The target is a Sen15 domain-containing tRNA-splicing endonuclease subunit from Puccinia, possibly a single domain of it: MSEETNERTLREAADEVPAQAASLLHAFSDLTAAQGWKHVKVQTFPTGRPSPSRLAILRGTPSPSGGERIVYPMSLHQPTNFQTLSEIFPAIGLGPGSKVLLAIVSSDSSIVYYELSEGIVSPKEVPE

The starting binder is an antibody Fv: VH: QVQLQQPGAELVKPGASVKLSCKASGYNFTYFPMHWVKQRPGHGLEWIGEINPYRGRINYNEKIQKKATLTADKSSSTAFMQLSSLTSEDSAVYYCARIEKVSFDVVWGAGTTVTVSS VL: DILLTQSPAILSVSPGERVSFSCRASQSKFIEVHWYQQRTNGSPRLLIKYNDELESGIPSRFSGSGSGTDFTLSINSVESEDIANYYCQQVNYFPFTFGSGTKLEIK

Structure prediction before any mutation:
């Protein structure tokens, strides 16, 4: 996918998920430019809920031997509740034992990655 | 090997109900939603809805909301769809499909042919 | 609802020809399409996912392209085993929808 196509696709996805838009853009840049991930792709999903009605994720390969990882971008200032985080796995169709990296973007644009796993840890223990 | 087993055929009378089954094997049943799709002859494919067996979350196609009821039994790894108040327009093949939406890994059942006839 | 309109309804080509299937979305929203083959009396078989990703085990003569509202499935050299109906699907917005379908025939 060309650089122009990736930029247009990323902007289109960000428009569909306004609460995640800034964190999505920052996380995409960090994964591709700073972390050197390959084949980074944005995807959006309906939640079946009124709020949030949609979620976005990034998927990509951290290393040639490492396999694909799934990243959920969020901001530290994003209105976060337990219900929102507990909807990630059902919305993307992943069950217990699956893993997602949270990309938590701070106000200074720094990003902390945190591994979220349903089924090993109670959903209420997911970072807010 | 992921497999979804569906009965081949159901013959039912107008006005009755039928409960279609989809037995999953080869993966953890609770990890992925099960989808149901209707195909009338000559009409293509119509999404009925999905059920996530882990917590029972259901999303229906609202145009057919009152026709179908989705359930799942974790202990038997079986998804069910009940169709009620059957008419000739319900005569179709009904597929179940397991769809993993991130990498889009899809497995389809062979379909159950429902025939509504007096 | 996002309506997916496939055209033409029937494609009739000779063996070895290149063929393209069109899928058009009714709304300009962020969507990606998945392409299925369905032979007579068969279940749908996934060919292409997320516009252009070839499914494992599918011959390389199949390819996908497109974005926005216009999406294309192509077979670069049609074989007799390709006689089937072809459907596009979106799963980005509820209700999930399939295209109207295109039947491929060999002359």

HC and LC mark the antibody's heavy and light chains, each numbered sequentially. The HC loops meet the target's Ala91 to Pro96 stretch and a hydrophobic patch formed by Phe45, Ile57, Ile70 and Ile92. The LC loops cover the target's Lys41 to Gly48 segment and a helix bearing Thr9, Glu12, Ala13 and Glu16. Every structure here, like every gain, loss or lack of change, is a computational estimate rather than a measurement.

HC Asn59 grazes target Gly48, while LC Phe94 rests against target Pro46 and Gly48. What happens with HC Asn59Tyr and LC Phe94Arg together? Predicted affinity falls sharply. The tyrosine settles against Gly48, but the arginine keeps only Pro46. A charged side chain may suit this proline and glycine surface poorly, though either substitution could be responsible.

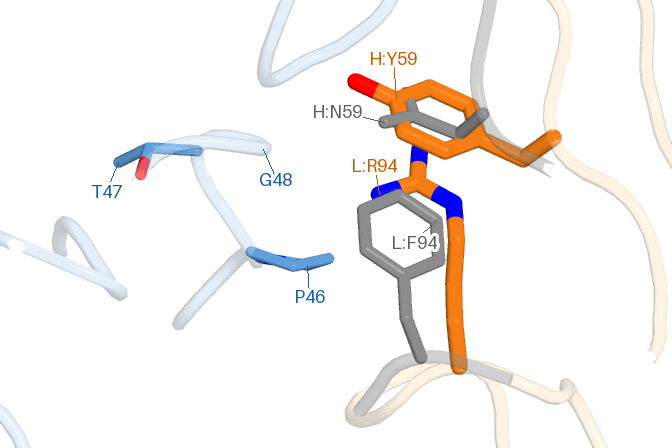
LC Phe94Arg and HC Asn59Tyr beside target Pro46, Thr47 and Gly48, with old side chains gray, new ones orange and target residues blue. These views use one predicted model apiece and draw its polar contacts as dashes; the description keeps to bonds found in a majority of the models.

HC Val102 sits in the hydrophobic patch, and its backbone hydrogen-bonds to target Gln43 and Arg59. How does HC Val102Ala fare? Predicted binding is essentially unchanged. Alanine loses most of the packing but keeps the bond to Arg59 and adds a backbone bond to target Ile92, which may compensate.

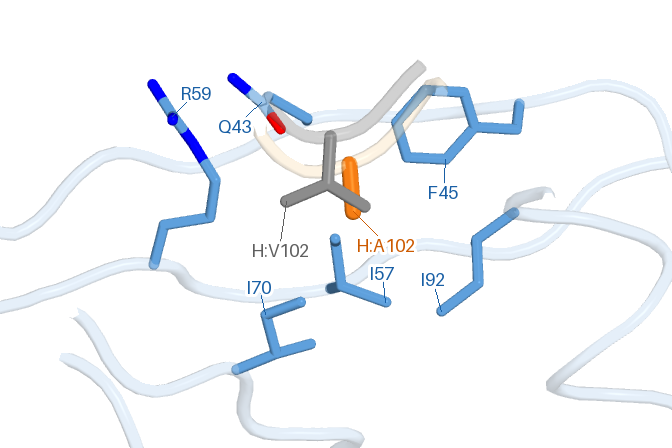
HC Val102Ala among target Gln43, Phe45, Ile57, Arg59, Ile70 and Ile92.

HC Tyr31 lies along target Gly95 and Pro96, hydrogen-bonding to both. HC Arg57 pairs with target Glu87 but also sits near the like-charged target Arg49. What do HC Tyr31Trp and HC Arg57Asp do? Predicted affinity holds about level. Tryptophan extends to target Gly97 but loses the Pro96 bond, while aspartate gives up both the salt bridge and the repulsion. These trades may cancel.

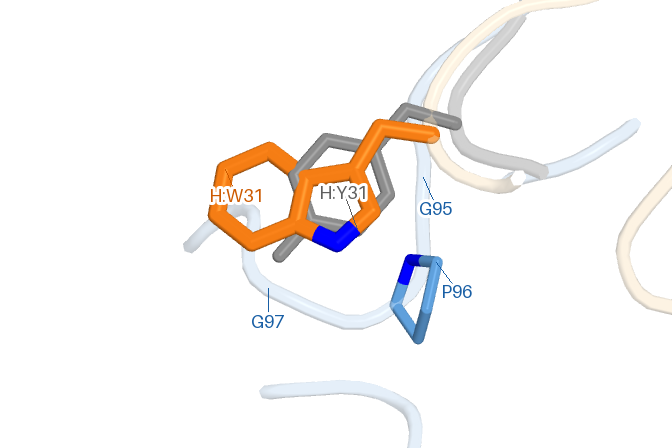
HC Tyr31Trp with target Gly95, Pro96 and Gly97.

HC Phe32 only brushes target Gly93 and Leu94. Does HC Phe32Trp make a difference? Predicted binding stays about the same. The larger ring merely skims Leu94, so its extra surface apparently goes unused.

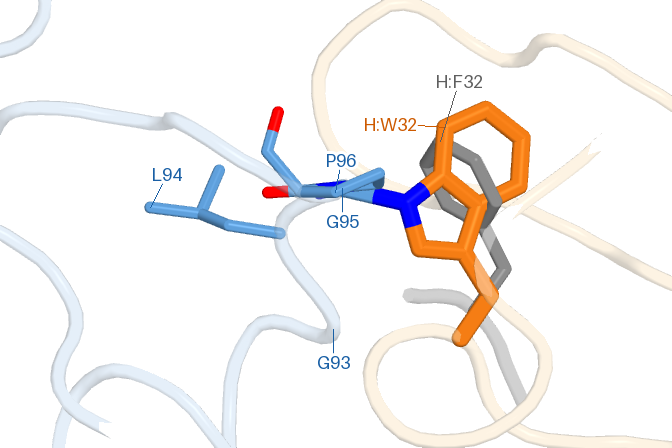
HC Phe32Trp near target Gly93 to Pro96.

HC Ser103 makes slight contact with target Arg59. What comes of HC Ser103Glu? Again, predicted affinity hardly moves. Glutamate forms a salt bridge with Arg59 but also approaches target Glu68, and repulsion probably offsets the attraction.

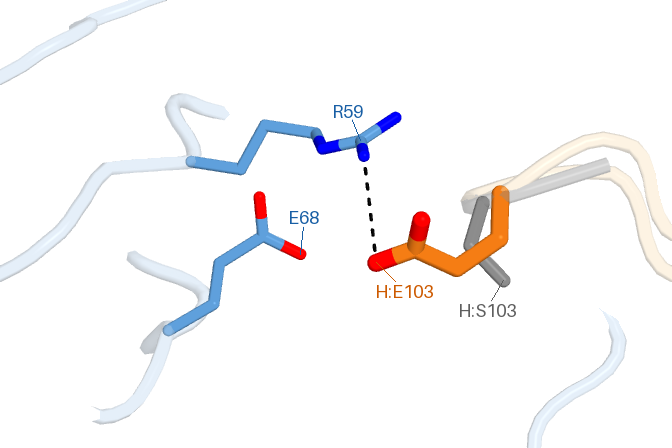
HC Ser103Glu with target Arg59 and Glu68.

LC Tyr50 leans on target Lys41 and Gln43, hydrogen-bonding to the latter, and LC Phe96 touches target Pro46. How do LC Tyr50Asp and LC Phe96Pro perform? This design is expected to be a much weaker binder. Aspartate pairs with Lys41, but proline makes no lasting contact, and LC Phe94 loses target Gly48. One salt bridge seems a poor exchange for two aromatic rings. The starting antibody remains the current lead.

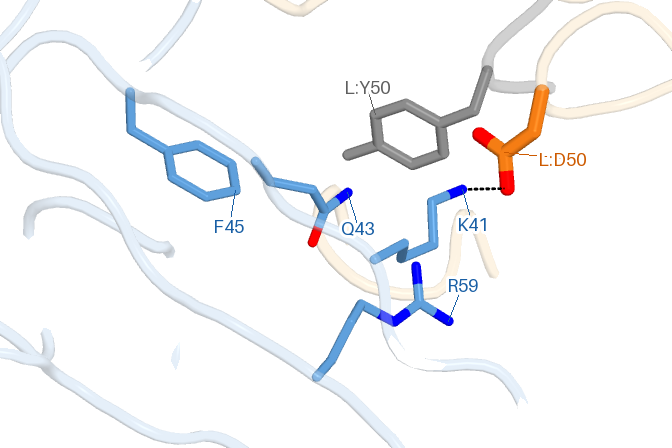
LC Tyr50Asp with target Lys41, Gln43, Phe45 and Arg59.

HC Tyr31 still has its ring and hydrogen bonds at target Gly95 and Pro96. What if the only substitution is HC Tyr31Asn? Predicted binding is improved, and this becomes the current lead. Asparagine makes only light contact along target Gly93 to Pro96, so the contacts do not explain the gain.

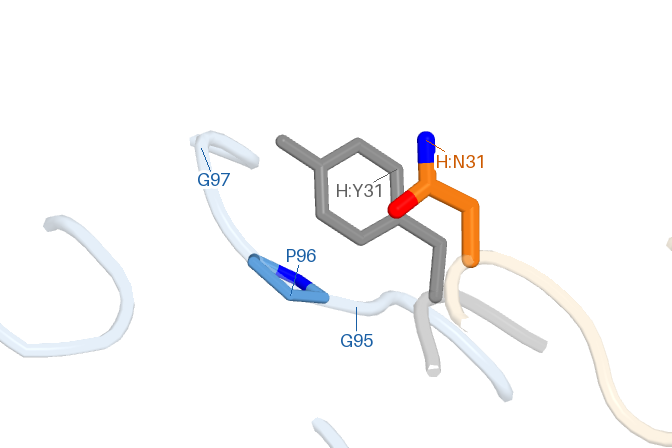
HC Tyr31Asn beside target Gly95, Pro96 and Gly97.

In this lead, HC Met34 has no stable target contact. HC Glu100 grazes target Ile92 and Leu94, HC Ser103 target Arg59, and LC Val91 target Pro46. What follows from HC Met34Ile, HC Glu100Ile, HC Ser103Tyr and LC Val91Ser? Predicted affinity rises, and all four are carried forward. The tyrosine lies against target Ile70, while the other three make little or no contact. Nearby, HC Asn31 and HC Phe32 settle onto target Pro96 and Leu94. Covering nonpolar surface and removing a charge beside it could both help, but no single substitution can be credited.

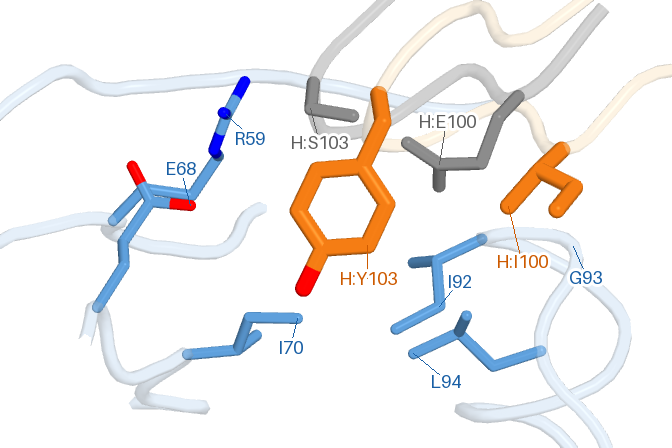
HC Ser103Tyr and HC Glu100Ile with target Arg59, Glu68, Ile70 and Ile92 to Leu94.

HC Gly56 makes no lasting contact, and LC Glu32 forms a salt bridge with target Lys41. Where do HC Gly56Asp and LC Glu32Asp take the design? It is expected to be a stronger binder and becomes the current lead. HC Asp56 stays clear of the target, and the shorter LC Asp32 just reaches target Val42. Lys41 now pairs with LC Asp52 and gains a backbone hydrogen bond involving LC Tyr50. Any benefit may be indirect, and the two substitutions' effects cannot be separated.

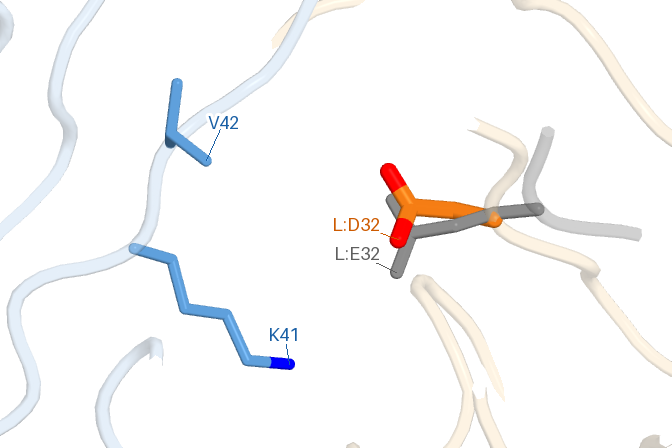
LC Glu32Asp near target Lys41 and Val42.

LC Phe30 spans target Thr9, Glu12, Ala13, Val42 and Thr44. HC Phe32 meets target Leu94, HC Tyr103 covers target Arg59 and Ile70, and LC Ser91 brushes target Thr44 and Pro46. What about LC Phe30Leu, HC Phe32Tyr, HC Tyr103Trp and LC Ser91Arg? Predicted binding is greatly reduced. Leucine keeps the helix contacts but misses Val42 and Thr44. Tyrosine retains Leu94, tryptophan trades Arg59 for target Glu68, and arginine finds no salt bridge. HC Lys101 and HC Val102 each lose a backbone hydrogen bond, so the added bulk may unsettle their loop.

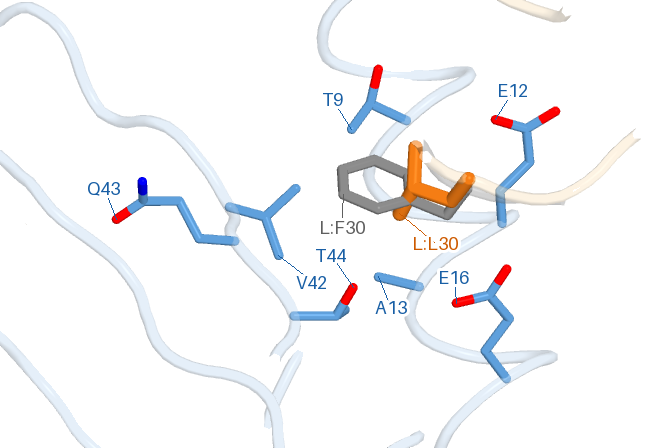
LC Phe30Leu with target Thr9, Glu12, Ala13, Glu16 and Val42 to Thr44.

HC Lys101 lies against target Phe45, Ile92 and Gly93 and hydrogen-bonds to the target backbone at Ala91 and Ile92. HC Arg57 still pairs with target Glu87, LC Phe30 spans helix and strand, and LC Tyr50 bonds to target Lys41 and Gln43. What results from HC Arg57Tyr, HC Lys101Arg, LC Phe30Leu and LC Tyr50Phe? Predicted affinity falls. HC Tyr57 gains a bond to target Thr47 but loses the salt bridge, and HC Arg101 keeps only Phe45. LC Leu30 covers less, and LC Phe50 loses both bonds. The cost is plausibly shared.

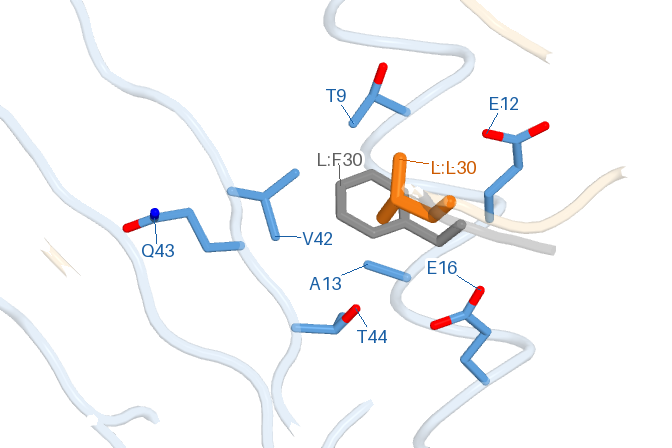
LC Phe30Leu facing target Thr9, Glu12, Ala13, Glu16 and Val42 to Thr44.

HC Tyr54 touches target Pro96 and Glu118, while HC Arg55 engages target Ser86, Pro90 and Glu118. HC Phe32 rests on target Leu94, and LC Tyr50 bonds to target Lys41 and Gln43. How do HC Phe32Leu, HC Tyr54Arg, HC Arg55Ile and LC Tyr50Phe compare with the current lead? Predicted binding is about unchanged. HC Leu32 loses Leu94, but HC Arg54 takes over the Glu118 salt bridge and HC Ile55 keeps Pro90. LC Phe50 retains its backbone bond and lies against target Gln43 and Arg59. The main interactions seem to survive in rearranged form.

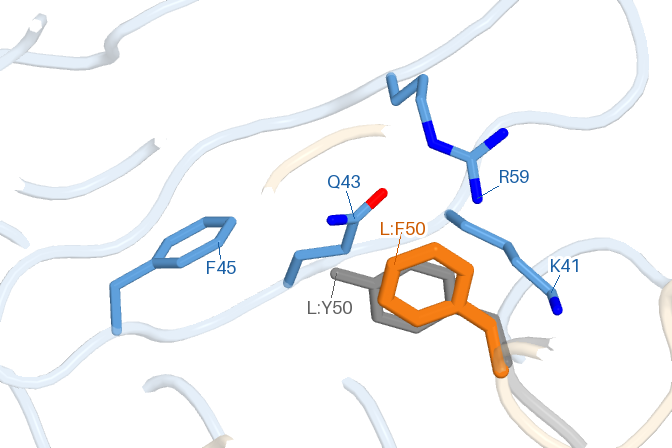
LC Tyr50Phe beside target Lys41, Gln43, Phe45 and Arg59.

LC Asn92 hydrogen-bonds to target Thr44 and Arg54, and LC Phe30 also touches Thr44 along with the helix. What is the effect of LC Phe30Ala with LC Asn92Val? A weaker binder is expected. Alanine scarcely reaches target Glu12, and valine, lacking a polar side chain, keeps only the backbone bond to Arg54. Either loss could account for the decline.

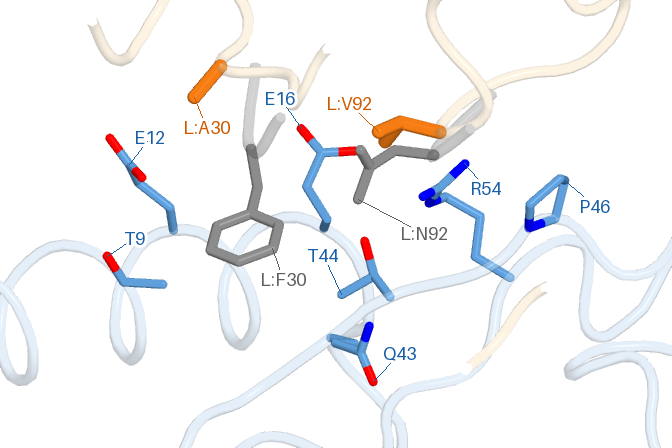
LC Phe30Ala and LC Asn92Val with target Thr9, Glu12, Glu16, Gln43, Thr44, Pro46 and Arg54.

HC Arg57 contacts target Arg49, Glu87 and Pro90, and LC Phe30 stretches from target Thr9 to Thr44. How do HC Arg57His and LC Phe30Asn turn out? Predicted binding is reduced. Histidine keeps Pro90 and replaces the Glu87 salt bridge with a hydrogen bond. Asparagine bonds to target Glu16 but packs only against Glu12, probably a poor replacement for the ring, although histidine may contribute too.

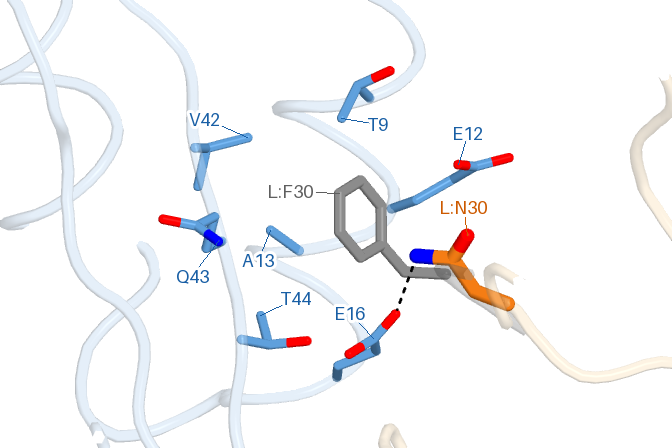
LC Phe30Asn with target Thr9, Glu12, Ala13, Glu16 and Val42 to Thr44.

The best design overall carries HC Tyr31Asn, Met34Ile, Gly56Asp, Glu100Ile and Ser103Tyr, with LC Glu32Asp and Val91Ser. Its interface is confidently modelled, and its predicted binding is far better than the starting antibody's.

Its sequence is: VH: QVQLQQPGAELVKPGASVKLSCKASGYNFTNFPIHWVKQRPGHGLEWIGEINPYRDRINYNEKIQKKATLTADKSSSTAFMQLSSLTSEDSAVYYCARIIKVYFDVVWGAGTTVTVSS VL: DILLTQSPAILSVSPGERVSFSCRASQSKFIDVHWYQQRTNGSPRLLIKYNDELESGIPSRFSGSGSGTDFTLSINSVESEDIANYYCQQSNYFPFTFGSGTKLEIK

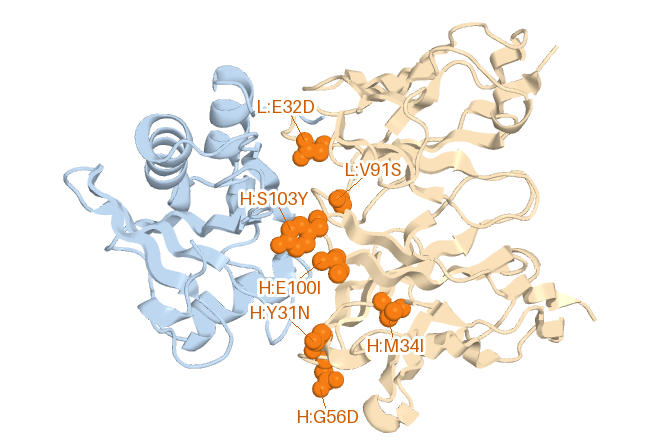
The final complex, with the target pale blue, the binder pale orange and side chains that differ from the start as orange spheres.

The predictions favor phenylalanine at LC 30, bridging the target's helix and strand. Every design replacing it loses predicted affinity, though always alongside other substitutions. With the same caveat, they favor aromatic rings at LC 50, 94 and 96, asparagine at LC 92 for target Thr44, and lysine at HC 101 for the target backbone around Ala91.

HC Val102 fills the hydrophobic patch, although alanine is tolerated, and HC Tyr103 covers target Ile70. At HC 31, the predictions prefer asparagine to tyrosine. Around the edge, acidic LC Asp52 and Glu53 meet target Lys41, HC Arg57 meets target Glu87, and an arginine at HC 54 or 55 can serve target Glu118.

The predictions argue against trading the LC aromatic rings for small or charged residues, and they show no gain from a new salt bridge that also brings like charges together.